Antibody variants against a 3-hydroxyacyl-CoA dehydrogenase sequence

A helical tryptophan, preceded by glutamines and arginines, marks the site considered here on the 3-hydroxyacyl-CoA dehydrogenase of Flaviflexus. The binder is an antibody Fv. Every structure and binding outcome below is computed rather than measured.

The target sequence, possibly a single domain, is: MNNKGEDIEPKDKFPVPPTPKERVSGPLPDPQKIAENIALGAFEVLSGYRSVQQLQRWLEPQLYVELAQRAGVRSRVRAKKSLPARVINSITCEPAEGVCEASVVVWNIDRPRGCAVRLAEHRGRWRAQALDVI

The starting Fv is: VH: QVQLVQSGAEVKKPGASVKVSCKASGYTFTEYLMHWVRQAPGQGLEWIGYIGDPFAPPYYNQKFKNRVTMTRDTSTSTAYMELSRLRSEDTAVYYCARESKTDDIFVRYFDIWGQGTTLTVSS VL: DIQMTQSPSSLSASVGDRVTITCKASQSLDRYGYNLLNWYQQKPGKAPKLLIYAASSLQSGVPSRFSGSGSGTDFTLTISPVQAEDFATYYCQQEALLPATFGAGTKLELK

Here is the predicted structure of the unmutated complex.
Amino acid sequence: MNNKGEDIEPKDKFPVPPTPKERVSGPLPDPQKIAENIALGAFEVLSGYRSVQQLQRWLEPQLYVELAQRAGVRSRVRAKKSLPARVINSITCEPAEGVCEASVVVWNIDRPRGCAVRLAEHRGRWRAQALDVI
Amino acid sequence: QVQLVQSGAEVKKPGASVKVSCKASGYTFTEYLMHWVRQAPGQGLEWIGYIGDPFAPPYYNQKFKNRVTMTRDTSTSTAYMELSRLRSEDTAVYYCARESKTDDIFVRYFDIWGQGTTLTVSS
Amino acid sequence: DIQMTQSPSSLSASVGDRVTITCKASQSLDRYGYNLLNWYQQKPGKAPKLLIYAASSLQSGVPSRFSGSGSGTDFTLTISPVQAEDFATYYCQQEALLPATFGAGTKLELK
Repeated sequence: MNNKGEDIEPKDKFPVPPTPKERVSGPLPDPQKIAENIALGAFEVLSGYRSVQQLQRWLEPQLYVELAQRAGVRSRVRAKKSLPARVINSITCEPAEGVCEASVVVWNIDRPRGCAVRLAEHRGRWRAQALDVI
Repeated sequence: QVQLVQSGAEVKKPGASVKVSCKASGYTFTEYLMHWVRQAPGQGLEWIGYIGDPFAPPYYNQKFKNRVTMTRDTSTSTAYMELSRLRSEDTAVYYCARESKTDDIFVRYFDIWGQGTTLTVSS
Repeated sequence: DIQMTQSPSSLSASVGDRVTITCKASQSLDRYGYNLLNWYQQKPGKAPKLLIYAASSLQSGVPSRFSGSGSGTDFTLTISPVQAEDFATYYCQQEALLPATFGAGTKLELK
């Protein structure tokens, strides 16, 4: 069922995240964690340790293409040794229902890096509309 | 209906090359990464690399650098792996495997595997 | 690269037994709130088949007698009760960092 290919049940019914039922009857996941995970993933993609396709479902299509293009330039550089990226801190605000703006600081390789992420609700899930990686 | 069908067994001499194919069906080929994994006789599984990122070259395990080339033909939904300068230790079963997509951003696994292609490298 | 150590390399069991297989990673597989470890089953002459993903999540269609647990560097696959069709080799695999790496395998044999 939750192989999460969005091909869940015969239905309009849905386990199911996309179902409005989940959004109506329960809250969206914590947007702070989602923003942190997107920032971590983006830095790992740009560092050559993660396929950009792993982020595809979490990014608006235009944003996905932009990150993929940046990753394509950097994919020729592959460090032999790597350390996992980690979040140092983050700050979020929700300027409107279903919108979250986050500032995430990530330790990546050997220094802290900043990432601004804007999330918007899309079919009962958070999805990034903007991602500014420094 | 989702399946990966690989080319048949190969026997090669040291120094030669082999090109293994993996034809996908039952899903949208270009939406998923394809991985290659091998297994020497009586041994465990060893990851070789992947192909299928539309904006990046294939990613190869450094163990195989300069000897492996992965390509694909999206018009036939077929992935290829070529291994050159073969050695006897390259004798193995070679699998293609599709990387899953999930609702969780970082969760991935190999959900569909080809049947395997046996390569024997002997003098 | 993350090294994966499985133990035991083989074990014998009877139908109905409870068995456990362990997998240790050379560094933590905890990433982003997930434990990025998968378990596969392989029968002779066949490709591997996914059983467990993200340390403890059961793949669709896999019997509930299979379960996974653990976090960080230490993980366990449990089969209880063992059935006749479970005699196979089991592999753990990490997806926390490229390159993906597998344990050496644990062969479960009929006693």

Numbering is sequential along each chain. Each mutant is made from, and ranked against, the baseline, meaning the best design so far.

The first mutant combines heavy-chain G52R and Y59G in CDR-H2, where the glycine grazes target Q53 and the tyrosine grazes target G48 and R78. Its predicted affinity is far lower than the baseline's. No reliable pose emerges, so contacts cannot explain the loss, although removing one glycine and adding another may disturb the loop.

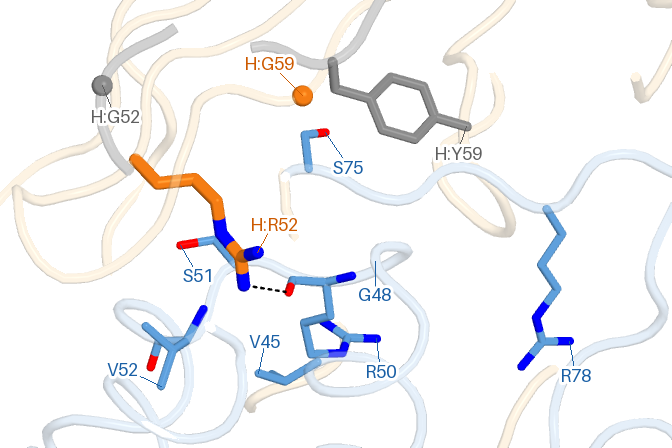
Heavy-chain G52R and Y59G, with old side chains in gray and new in orange, appear with target V45, G48, R50, S51, V52, S75 and R78 in blue. In every panel, a dashed line is a polar contact in that particular model; only those that persist from model to model count as bonds in the text.

Heavy-chain F55Y and R108W alter residues that rest on target A68 and Q54, respectively. In this mutant, predicted recognition of the target is poorer than in the baseline. Its placement is uncertain, and the effects of the added hydroxyl and the bulky indole cannot be separated.

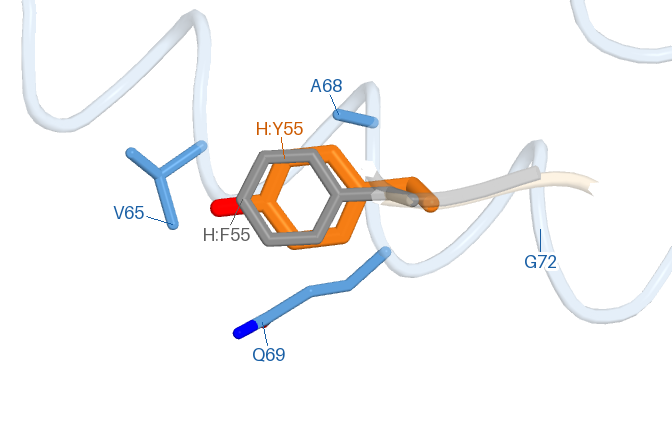
Heavy-chain F55Y is laid onto the earlier pose beside target V65, A68, Q69 and G72.

Heavy-chain R108F alone replaces the CDR-H3 arginine lying against target Q54. With this edit, the Fv is predicted to rank far above the baseline as a binder. The pose shifts, and the phenylalanine still meets target Q54, suggesting that a flat, neutral ring suits this glutamine better than a flexible, charged side chain. This mutant becomes the baseline.

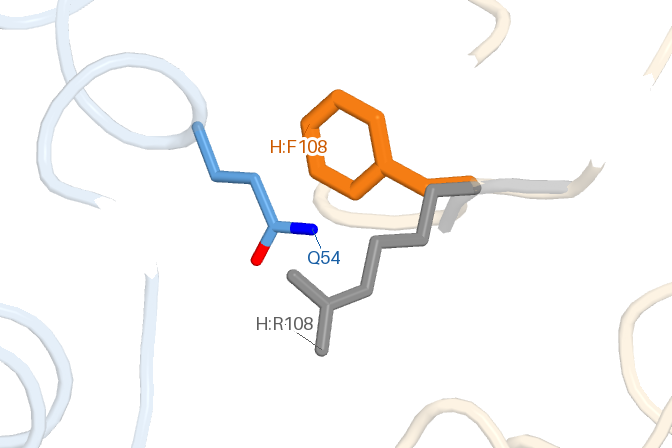
Heavy-chain R108F is shown at target Q54, with the old binder laid onto the new pose.

Heavy-chain Y59I is paired with light-chain Y32L. The heavy-chain tyrosine only brushes target G48, whereas the light-chain one, in CDR-L1, lies against target L40 and E44 and hydrogen-bonds to E44 and R50. The pair makes predicted binding far weaker. No dependable pose results, but leucine cannot supply those side-chain hydrogen bonds, which may contribute.

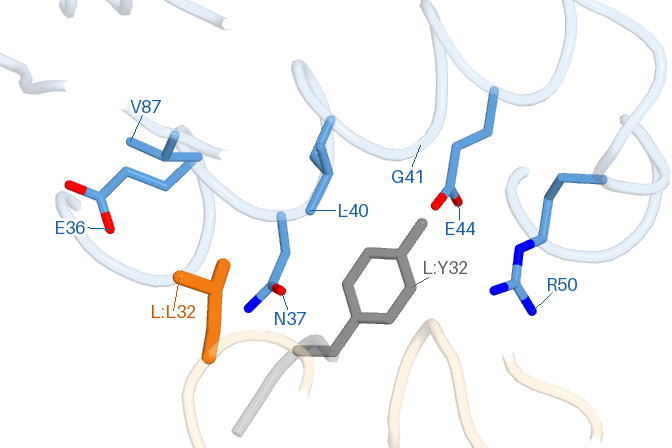
Light-chain Y32L is shown among target E36, N37, L40, G41, E44, R50 and V87.

Heavy-chain G52Y and F55I accompany light-chain L97I. In the baseline, the glycine skims target Q53, the phenylalanine contacts target Y64 and V65, and the CDR-L3 leucine rests on target Y49. It would seem that these edits leave predicted affinity far lower. The complex is poorly defined; crowding at the former glycine and awkward fits for the beta-branched isoleucines are both possible.

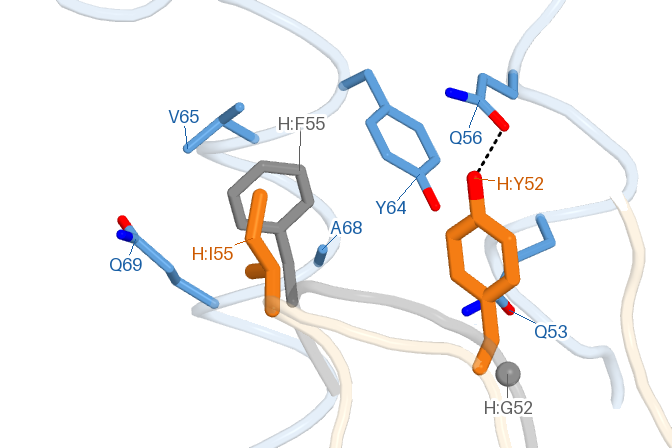
Heavy-chain F55I and G52Y appear with target Q53, Q56, Y64, V65, A68 and Q69.

Light-chain A96D changes a CDR-L3 alanine with no persistent target contact. This mutant's computed affinity is far lower than the baseline's. The aspartate only grazes target R50; as the pose moves, heavy-chain G52 gains a backbone hydrogen bond to target Q53 and heavy-chain D53 loses its bond to target Y64. The carboxylate may give up solvation without a compensating salt bridge.

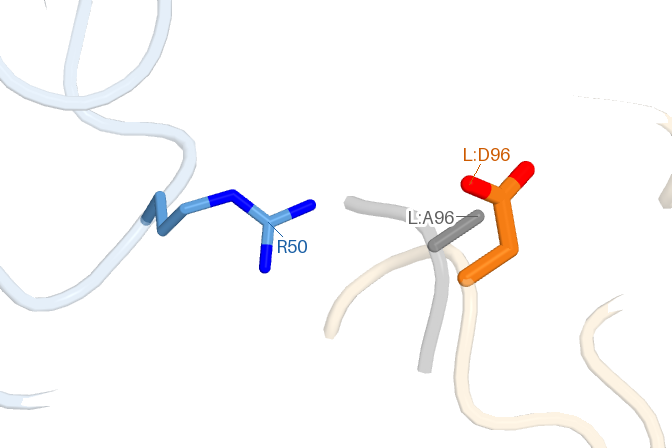
Light-chain A96D is shown beside target R50.

Heavy-chain D53F and F106L replace the aspartate that hydrogen-bonds to target Y64 and the ring that lies on target N37. Modelled recognition is far poorer in this mutant than in the baseline. Without a trustworthy pose, the loss could reflect the missing polar group, the missing ring or both.

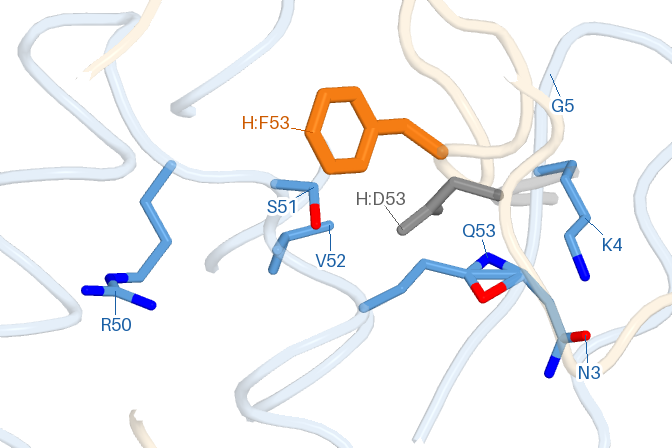
Heavy-chain D53F appears with target N3, K4, G5, R50, S51, V52 and Q53.

Heavy-chain D104F replaces a CDR-H3 aspartate in marginal contact with target W58. With this edit, the Fv is expected to rank about level with the baseline, which is retained. Although the pose changes, the ring also just skims that tryptophan, so it probably buries too little surface to help.

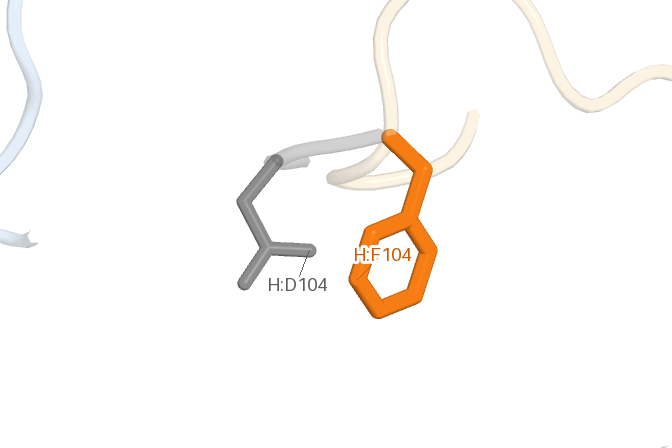
Heavy-chain D104F is shown with the old binder laid onto the new pose and no target residue near enough to draw.

Heavy-chain K101E and I105Q join light-chain L97Y. The lysine and isoleucine lightly touch target R57 and W58, respectively, and the leucine sits against target Y49. Together the edits make modelled binding far weaker. No clear pose is available to explain this, though a charge reversal and two altered aliphatic side chains offer several possible causes.

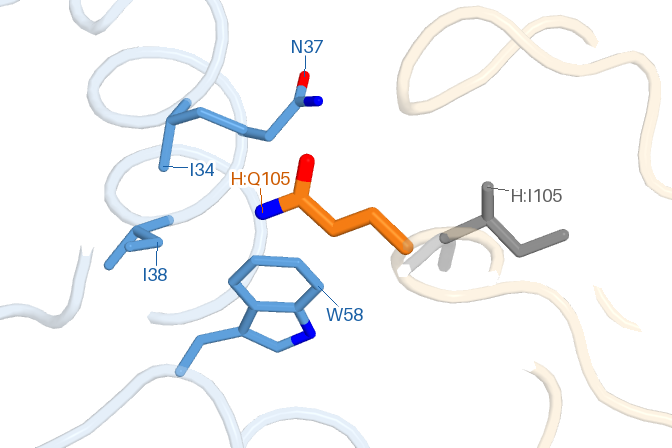
Heavy-chain I105Q is laid onto the earlier pose near target I34, N37, I38 and W58.

Heavy-chain F55L and K101P change the ring against target Y64 and V65 and the lysine grazing target R57. The pair appears to leave predicted affinity higher. In a shifted pose, the leucine contacts target Y64, V65 and A68, the proline settles against target R57, and heavy-chain L33 gains contact with target Q54. Leucine may fit the nonpolar helix face better and proline may stiffen CDR-H3, but neither effect is isolated. Both edits enter the baseline.

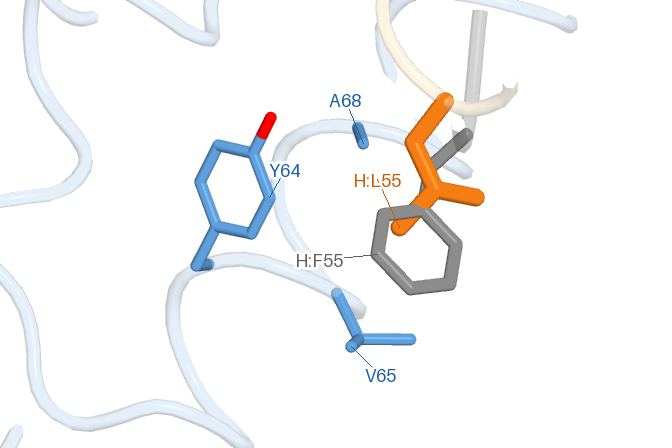
Heavy-chain F55L is shown against target Y64, V65 and A68.

Heavy-chain L55D and D103E come with light-chain Y53W. The leucine covers target Y64, V65 and A68, the aspartate brushes target K21, R57 and W58, and the framework tyrosine has no stable target contact. Predicted affinity is far lower for this mutant than for the baseline. The new aspartate scarcely reaches the leucine's partners, the glutamate grazes only target W58, and the tryptophan remains unengaged. The pose moves, separating heavy-chain L33 from target S51 and Q54 and breaking the backbone hydrogen bond from heavy-chain T30 to target Q53. Charge on a nonpolar patch is a plausible contributor.

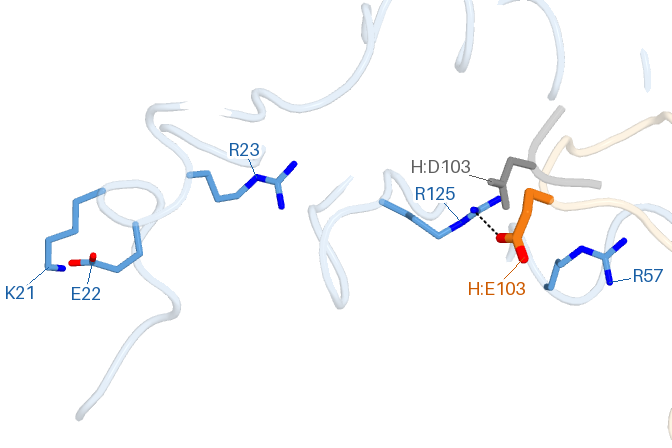
Heavy-chain D103E appears with target K21, E22, R23, R57 and R125.

Heavy-chain F106Q removes a ring now nestled among target N37, G41, R50 and L55. In this mutant, computed recognition is poorer than in the baseline. The glutamine hydrogen-bonds to target R50, which apparently does not repay the lost aromatic packing.

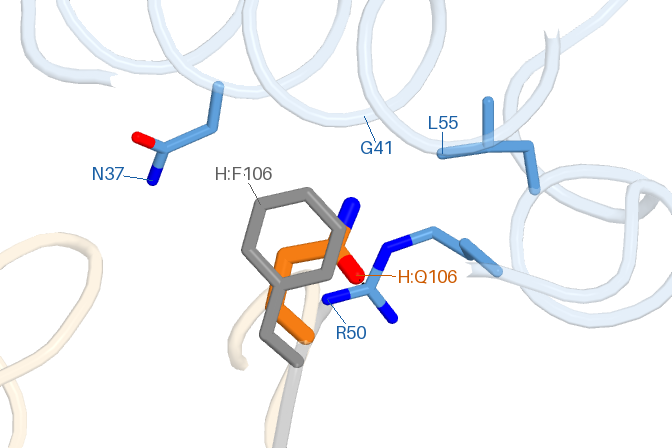
Heavy-chain F106Q is shown among target N37, G41, R50 and L55.

Heavy-chain L33N and light-chain Y53E replace a CDR-H1 leucine lying on target S51, Q53 and Q54 and the unengaged framework tyrosine. With these edits, the Fv is predicted to rank far below the baseline. The asparagine only skims target S51 and Q53, and the glutamate finds no steady partner. In the altered pose, heavy-chain T30 and Y50 lose hydrogen bonds and heavy-chain L55 leaves target Y64. Heavy-chain P57 meets target G72, while light-chain R31 gains a salt bridge to target E44 but approaches the like-charged target R50. Lost leucine packing may unsettle the interface, though the framework charge could also matter.

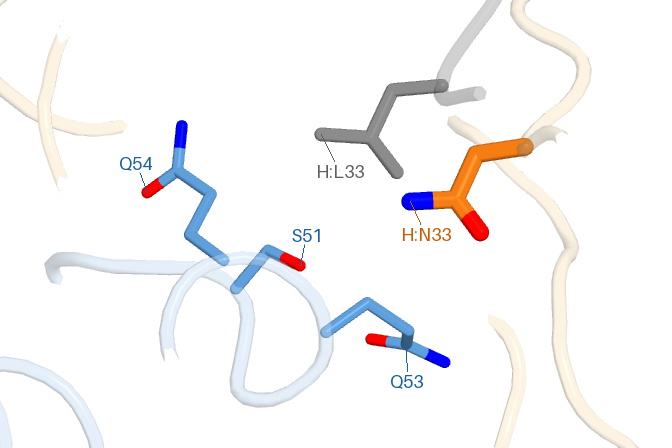
Heavy-chain L33N appears beside target S51, Q53 and Q54.

Heavy-chain T102Q is combined with light-chain Q59M and A100Y. The threonine hydrogen-bonds through its backbone to target R57; neither light-chain residue has a lasting target contact. These edits make predicted binding stronger. The new glutamine lies along target R57, the CDR-L3 tyrosine hydrogen-bonds to target Q54, and the CDR-L2 methionine stays unengaged. The pose shifts so that heavy-chain T30 meets target V16, and heavy-chain E31 meets target P18 and bonds to the T19 backbone. In exchange, heavy-chain L33 and P101 lose packing against target S51 and R57, respectively, and heavy-chain Y50 loses its bond to the target S51 backbone. Tyrosine's reach and the added loop contacts may explain the gain, but no single edit can be credited. All three are kept.

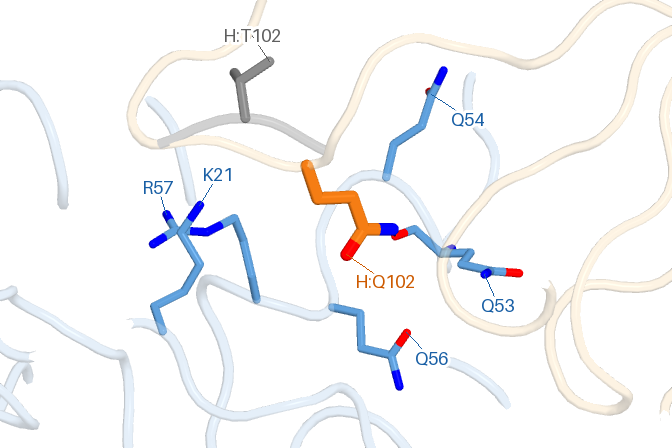
Heavy-chain T102Q is shown with target K21, Q53, Q54, Q56 and R57.

The best design overall carries heavy-chain F55L, K101P, T102Q and R108F with light-chain Q59M and A100Y. It is predicted to bind far better than the start, with a confidently modelled interface. Its sequence is: VH: QVQLVQSGAEVKKPGASVKVSCKASGYTFTEYLMHWVRQAPGQGLEWIGYIGDPLAPPYYNQKFKNRVTMTRDTSTSTAYMELSRLRSEDTAVYYCARESPQDDIFVFYFDIWGQGTTLTVSS VL: DIQMTQSPSSLSASVGDRVTITCKASQSLDRYGYNLLNWYQQKPGKAPKLLIYAASSLMSGVPSRFSGSGSGTDFTLTISPVQAEDFATYYCQQEALLPYTFGAGTKLELK

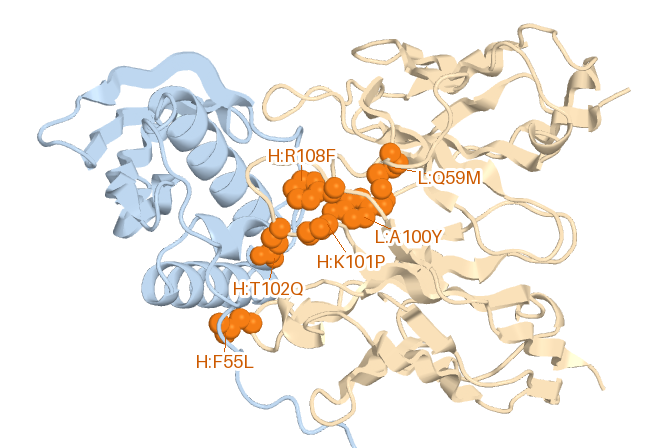
The whole final complex shows the target in pale blue, the binder in pale orange and side chains differing from the start as orange spheres.

The predictions favor a binder that surrounds target Q54 with nonpolar packing from heavy-chain F108 and L33 and hydrogen bonds from heavy-chain E99 and light-chain Y100. They also favor an aromatic ring at heavy-chain 106, against target N37, L55 and W58. The two phenylalanines have the clearest support, from single edits. Combined edits suggest leucine at heavy-chain 55 for target Y64, V65 and A68, a hydrogen-bonding aspartate at heavy-chain 53, tyrosine at light-chain 32 for target E44 and R50, and leucine at light-chain 97 for target Y49. The predictions disfavor aspartate at light-chain 96, glutamine at heavy-chain 106 and arginine at heavy-chain 108 and, less certainly, charge at heavy-chain 55 or bulk in place of heavy-chain G52.